Substitutions in a minibinder against a dirigent protein

Target, a dirigent protein from a flowering plant, or possibly one domain of it: MVFWAHLALEFERTLKLSVLGWSSLRAKSPLALGKEKLTRLHFYFHDIVSGKKPTAITIAQASTTNQSSTLFDLLYMADDPLTQGPELTSKIVGRAQGLYGSADQQQLGHILAMSFGFTYGKYNGSTLSIFGRNPALNLVREMPIVGGTGAFRLARAVAFAKTYWLNITSGDVIVEYNVTVIHY

Starting binder, 70 residues: MPPPFEFTEDGGYTLNVLPKDENGFLDLDALEAFAEQIEDPEQRRKHRKLVRELKESPAVLRRFYRALMR

A model of the two together, with the target as the first chain:
């Protein structure tokens, strides 16, 4: 028996175990995704800028933003609760975390870059990510979901948002979301 | 036909109509004209007050647009 043949087998086995770690992460190849599932999510997004514990804060603005009819250069960081009903005391089902702002010098052109992280129910620990244009003057706003994690890995989805309630004096808003997800 | 704003007792409101002008901004003249179709006097009064504030104050109009960013 050649001693080097034993070493070669031991090296190959070690490499195979390392690759199999990566292989378990690749278990859901396109050819082995399983049956599609259709899931509909419904929740309320609370953006609170008033009071002692705001959920969103301005992180950037130009000195001329207050004079701009489009609010160009205004950017917020947000960490907003997602609730089952429209009341803030309703069951928290997740959080929306990310950025929103104005990105058009000439017209109303808002952008939303948010991760929706679920913290309750069968999708606890899973996320969906919105990145796109918010057509602010549409009553129902279609926004693209660019991806997801966990239960929503490789998902295709679309979000529809509707302003449920706002108070212009406080600046606080509740947005109703309906999200349709195709996943595996 | 529902009014453009349905005011609640907490000082907030829901939105039913958002008319746009030809440049893609809020059409404040169209909003003002809707007041004549609002049957509830209290809702009509609040509607006229809000539209006046939007027309007269750039700061209020900007806060309205900011509220729609998400």

The site was formed mostly by target strands and loops. Binder helix 3 and the terminal R70 lay against a surface combining target L71, L74, Y76 and Y100 with the acidic D47. Binder strand 2 paired with the target backbone at L166, near W165 and I168, while a binder loop reached target L137, N138 and L139. All structures and binding outcomes here were predicted, and none was measured. Each mutant was made from, and compared with, the working design, meaning the best one up to that point.

1. Following G11S and L18F, the binder was predicted to bind far more weakly, and both were dropped. Position 11, in strand 2, only grazed target N167 either way. In the loop, L18 had touched target L137 and L139, whereas F18 kept only L137. The rigid ring may have fitted poorly, but the contacts hardly explained so large a loss.

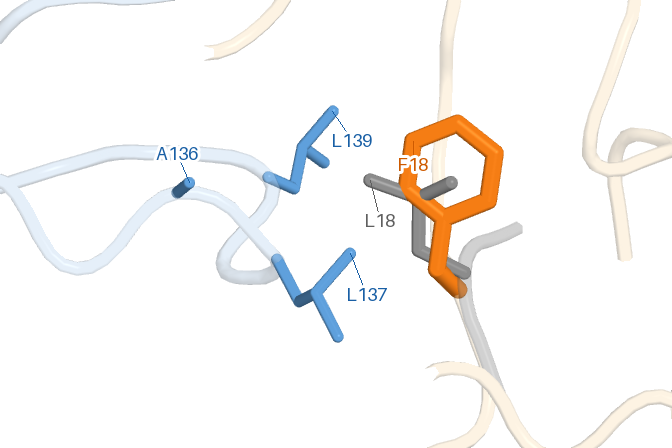
Binder L18F beside target A136, L137 and L139, with the old side chain gray, the new one orange and target residues blue. Here and below, any dashes link polar atoms that lie close in one sampled model; some don't hold up in repeat predictions, and the text doesn't count them.

2. With R63K included, the binder was expected to track the working design closely. In helix 3, lysine kept arginine's contact with target I168 but lost the hydrogen bond to its backbone, which apparently mattered little. R63 stayed.

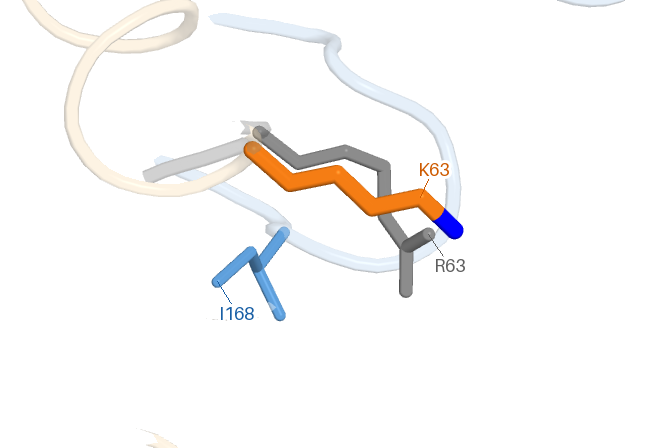
Binder R63K beside target I168.

3. The computed outcome of G24V, V60F and R70L was a less stable complex, so none was kept. Loop residue V24 merely brushed the target, and F60 in helix 3 leaned on target I168. L70 still touched target F45, D47 and Y100, but lost arginine's salt bridge to D47 and hydrogen bonds to Y100 and the G171 backbone. Stripping these polar partners was the likeliest cost, though it was not tested alone.

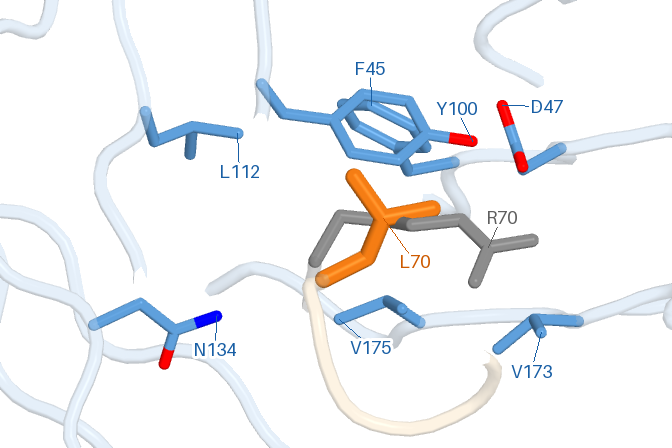
Binder R70L among target F45, D47, Y100 and V173.

4. The model suggested that N16G, V17P and R66E left affinity higher than before, and this mutant became the working design. In the loop, G16 stayed marginal, while P17 settled against target L139, which valine had only skimmed. In helix 3, E66 gave up arginine's salt bridge to target D47 and hydrogen bond to Y100, but still bonded to Y76 and now touched L74. Proline may have stiffened the loop, and glutamate may have eased repulsion near binder R62 and R70; their shares could not be separated.

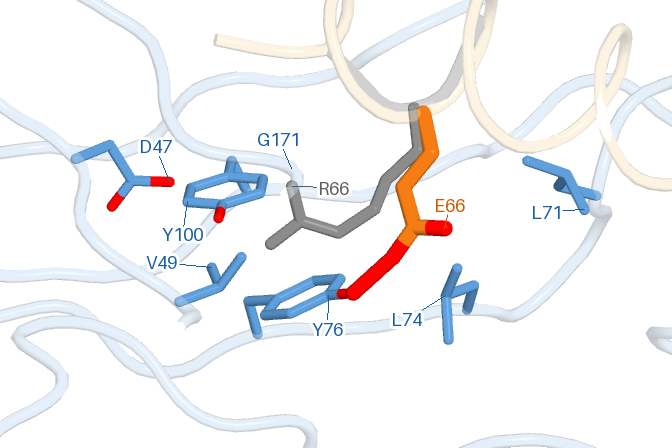
Binder R66E among target D47, L71, L74, Y76 and Y100.

5. Following K20V, the binder was predicted to bind about as strongly as before. Valine preserved this loop position's contact with target L137 but could not hydrogen bond to N138, suggesting that the bond was dispensable. K20 was retained.

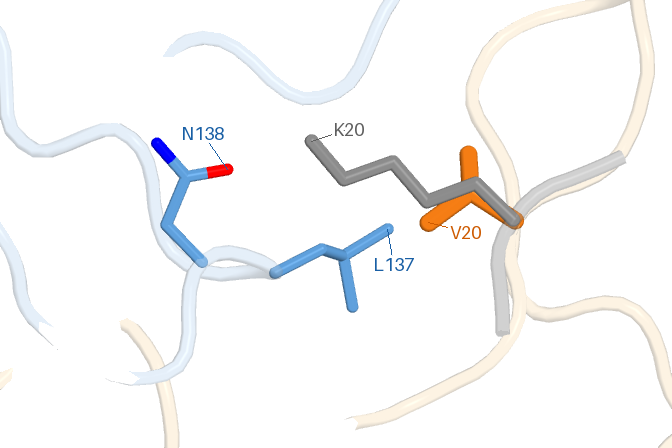
Binder K20V beside target L137 and N138.

6. With T14M and L68K included, the binder was expected to underperform the working design, and both were discarded. M14 reached target T163 and L166, and the strand pairing shifted, with binder G12 replacing Y13 as the partner of L166. In helix 3, K68 added hydrogen bonds to target T163 and the A136 backbone, but brought a positive charge close to target R141. Either the repulsion or the shifted strand could have outweighed the new bonds.

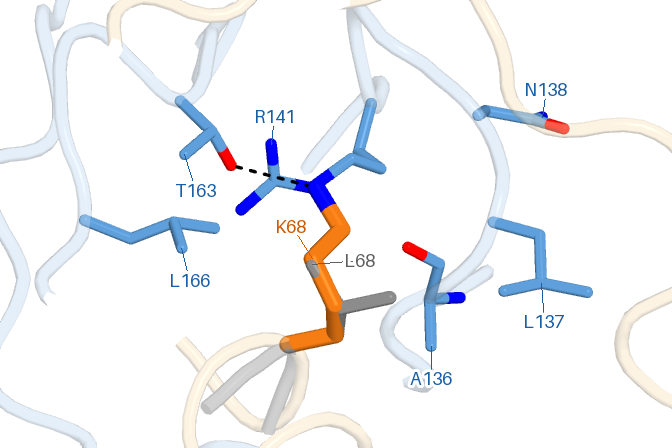
Binder L68K near target A136, R141 and T163.

7. The computed outcome of Y13F was a more stable complex, and it joined the working design. Phenylalanine kept the backbone pairing and side-chain contact with target L166 and also reached I168, while binder A67 gained contact with L166. Removing the hydroxyl probably let the ring sit more comfortably between these nonpolar residues.

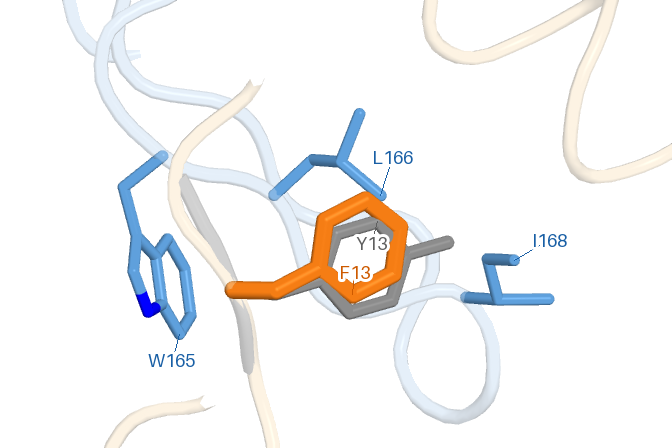
Binder Y13F beside target W165, L166 and I168.

8. The model suggested that P17Y and Y65I left affinity about where it was, and neither was adopted. Y17 touched target L139 as proline had. In helix 3, I65 kept the contact with target L108 and added L71. Both positions seemed to accept other hydrophobic shapes, unless opposing effects cancelled.

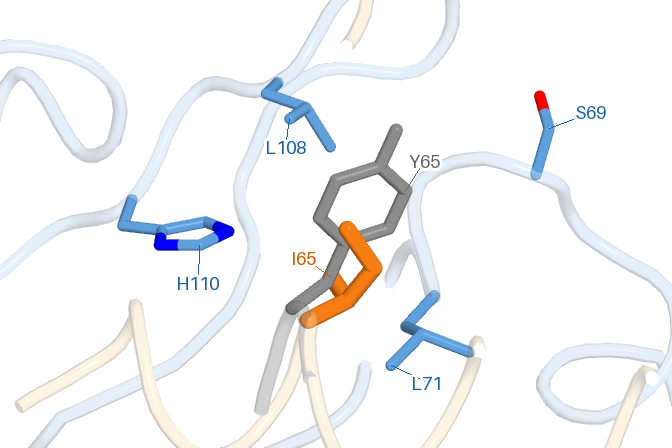
Binder Y65I near target S69, L71, L108 and H110.

9. Following Y65F and E66R, the binder was predicted to bind more weakly, so Y65 and E66 stayed. F65 met target L108 just as tyrosine had. The restored arginine hydrogen bonded to target Y76 but lost L74 and did not recover its original salt bridge to D47. Together with mutant 4, this pointed toward glutamate at 66, although neither comparison isolated it.

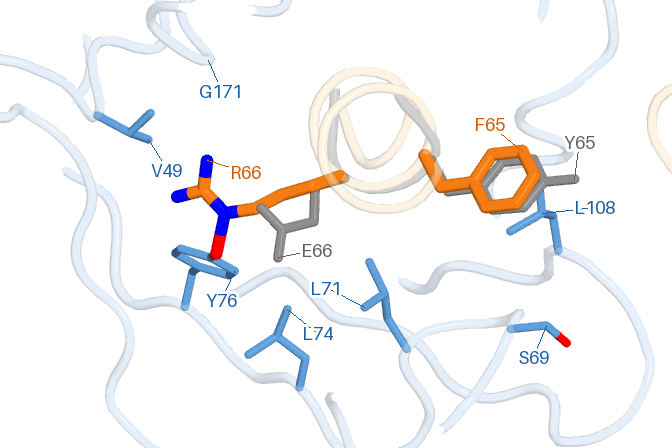
Binder E66R and Y65F near target L71, L74, Y76 and L108.

10. With G12L included, the binder was expected to perform much like the working design. In strand 2, leucine rested on target W165 and N167, which glycine had scarcely reached, but binder T8 and D10 lost their hydrogen bonds to W165. The substitution appeared to trade one set of contacts for another, and G12 remained.

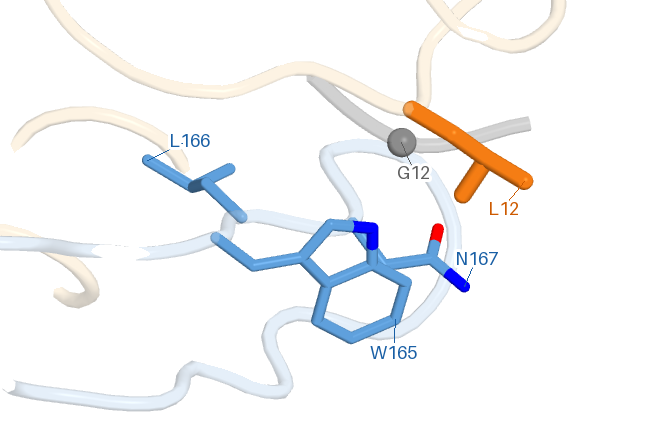
Binder G12L beside target W165, L166 and N167.

11. The computed outcome of G12A, F64H and R70K was a destabilized complex, and all were set aside. A12 touched target W165 and N167, again with binder D10 losing W165. In helix 3, H64 kept phenylalanine's contact with target I168 using a more polar ring. K70 preserved the salt bridge to target D47 but lost the hydrogen bond to Y100. Charge alone may not have replaced arginine's broad guanidinium group, though H64 could also have contributed.

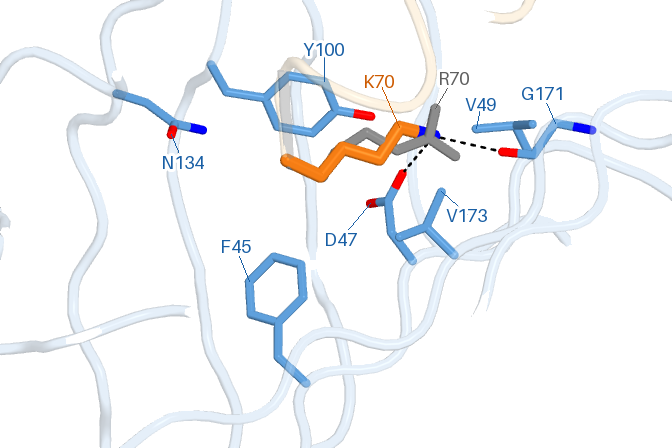
Binder R70K among target D47, Y100, G171 and V173.

12. The model suggested that E36D left affinity essentially unchanged. Neither acid made lasting contact with the target from helix 1, so shortening the side chain had little to alter. E36 was kept.

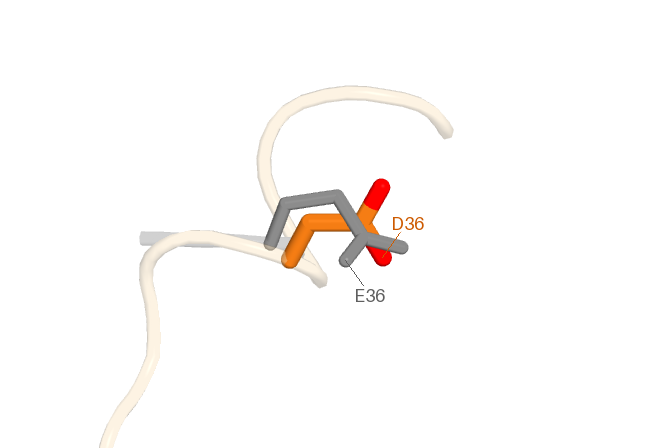
Binder E36D, with no target residue near enough to be drawn.

13. Following G12W, M69T and R70M, the binder was predicted to bind far more weakly, and none was carried forward. W12 spread across the target strand around W165, as binder T8 and D10 lost their hold there. At the end of helix 3, the short T69 retained target Y100 and H110 but lost methionine's reach to L71, L74, G101 and S102. M70 lacked the salt bridge to D47 and the hydrogen bonds to Y100 and G171. Weakening both neighbouring anchors plausibly caused much of the drop.

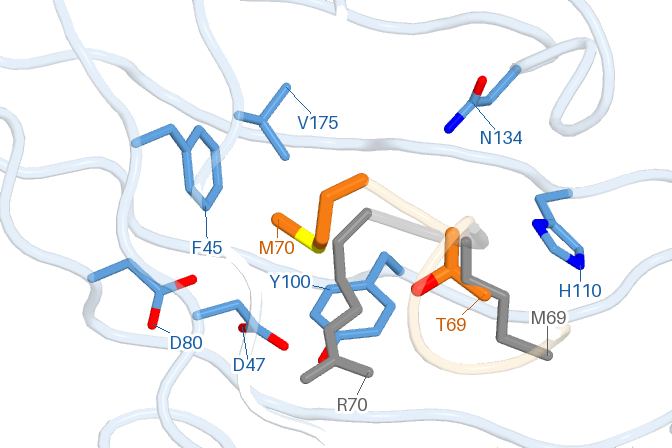
Binder R70M and M69T among target F45, D47, Y100 and H110.

14. With G12Y and F64M included, the binder was expected to fall short of the working design, which stayed as it was. Y12 lay against target W165 and hydrogen bonded to N167, while M64 still touched I168. Binder D10 lost W165, but that had also happened with the neutral G12L. Losing the aromatic ring at 64, as in mutant 11, was a possible but unproven cause.

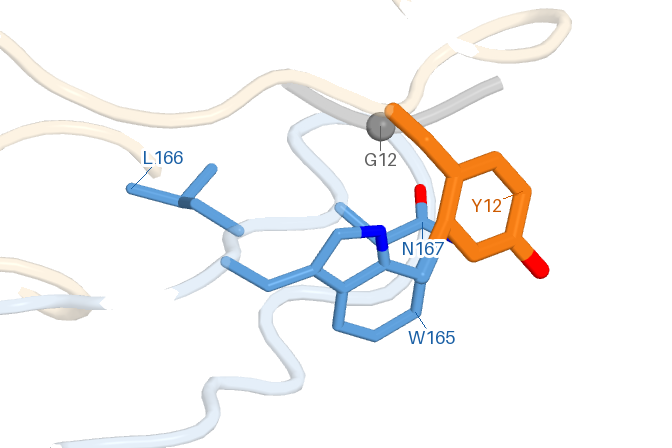
Binder G12Y beside target W165, L166 and N167.

15. The computed outcome of T8A and L18P was a less stable complex, and neither was retained. In strand 1, alanine removed the hydrogen bond to target W165. P18 sat closer against target L137 than leucine had, while binder F13 lost I168. Since G12L had shed the T8 bond without net cost, proline's constraint on the loop may have contributed.

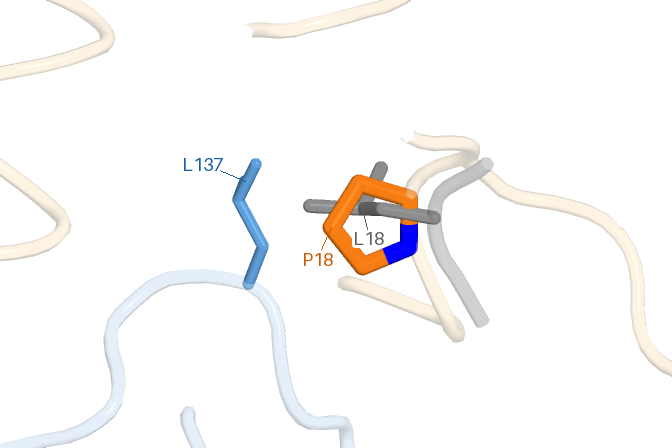
Binder L18P beside target L137.

16. The model suggested that T14S and L54F left affinity higher than before, and both entered the working design. S14, like threonine, only skimmed target Y164 and W165. In helix 2, F54 reached target I168, where leucine had made no lasting contact. Extra nonpolar burial was the more visible explanation, although serine's role was not separated.

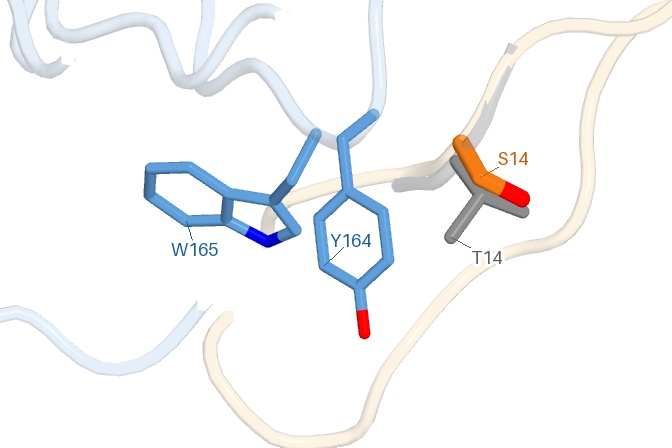
Binder T14S beside target Y164 and W165.

Mutant 16 was the best design overall, with a confidently modelled interface and predicted binding far better than at the start. It carried Y13F, T14S, N16G, V17P, L54F and R66E.

Final binder: MPPPFEFTEDGGFSLGPLPKDENGFLDLDALEAFAEQIEDPEQRRKHRKLVREFKESPAVLRRFYEALMR

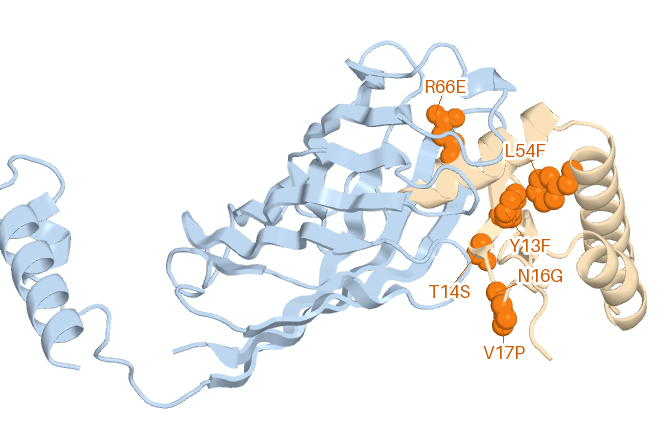
The whole final complex, with the target pale blue, the binder pale orange and side chains that differ from the start shown as orange spheres.

The predictions favored a binder that anchored its C terminus with a long, nonpolar M69 among target L71, L74, Y100 and H110, and with R70 engaging both D47 and Y100. They also favored backbone pairing with target L166 and hydrophobic cover around L166 and I168, supplied by binder F13, L15, F54 and F64. Of these, only F13 was supported by a lone substitution. The better designs had glutamate at 66 facing target Y76, and binder positions 17 and 65 offered hydrophobic surfaces to target L139 and L108.

The predictions argued against replacing binder R70 or L18, shortening M69, exchanging the F64 ring, or placing a positive charge at 68 near target R141, though each warning came from combined substitutions. Enlarging binder G12 added contacts without any predicted gain, and conservative substitutions at 36 and 63, or valine at 20, made little difference.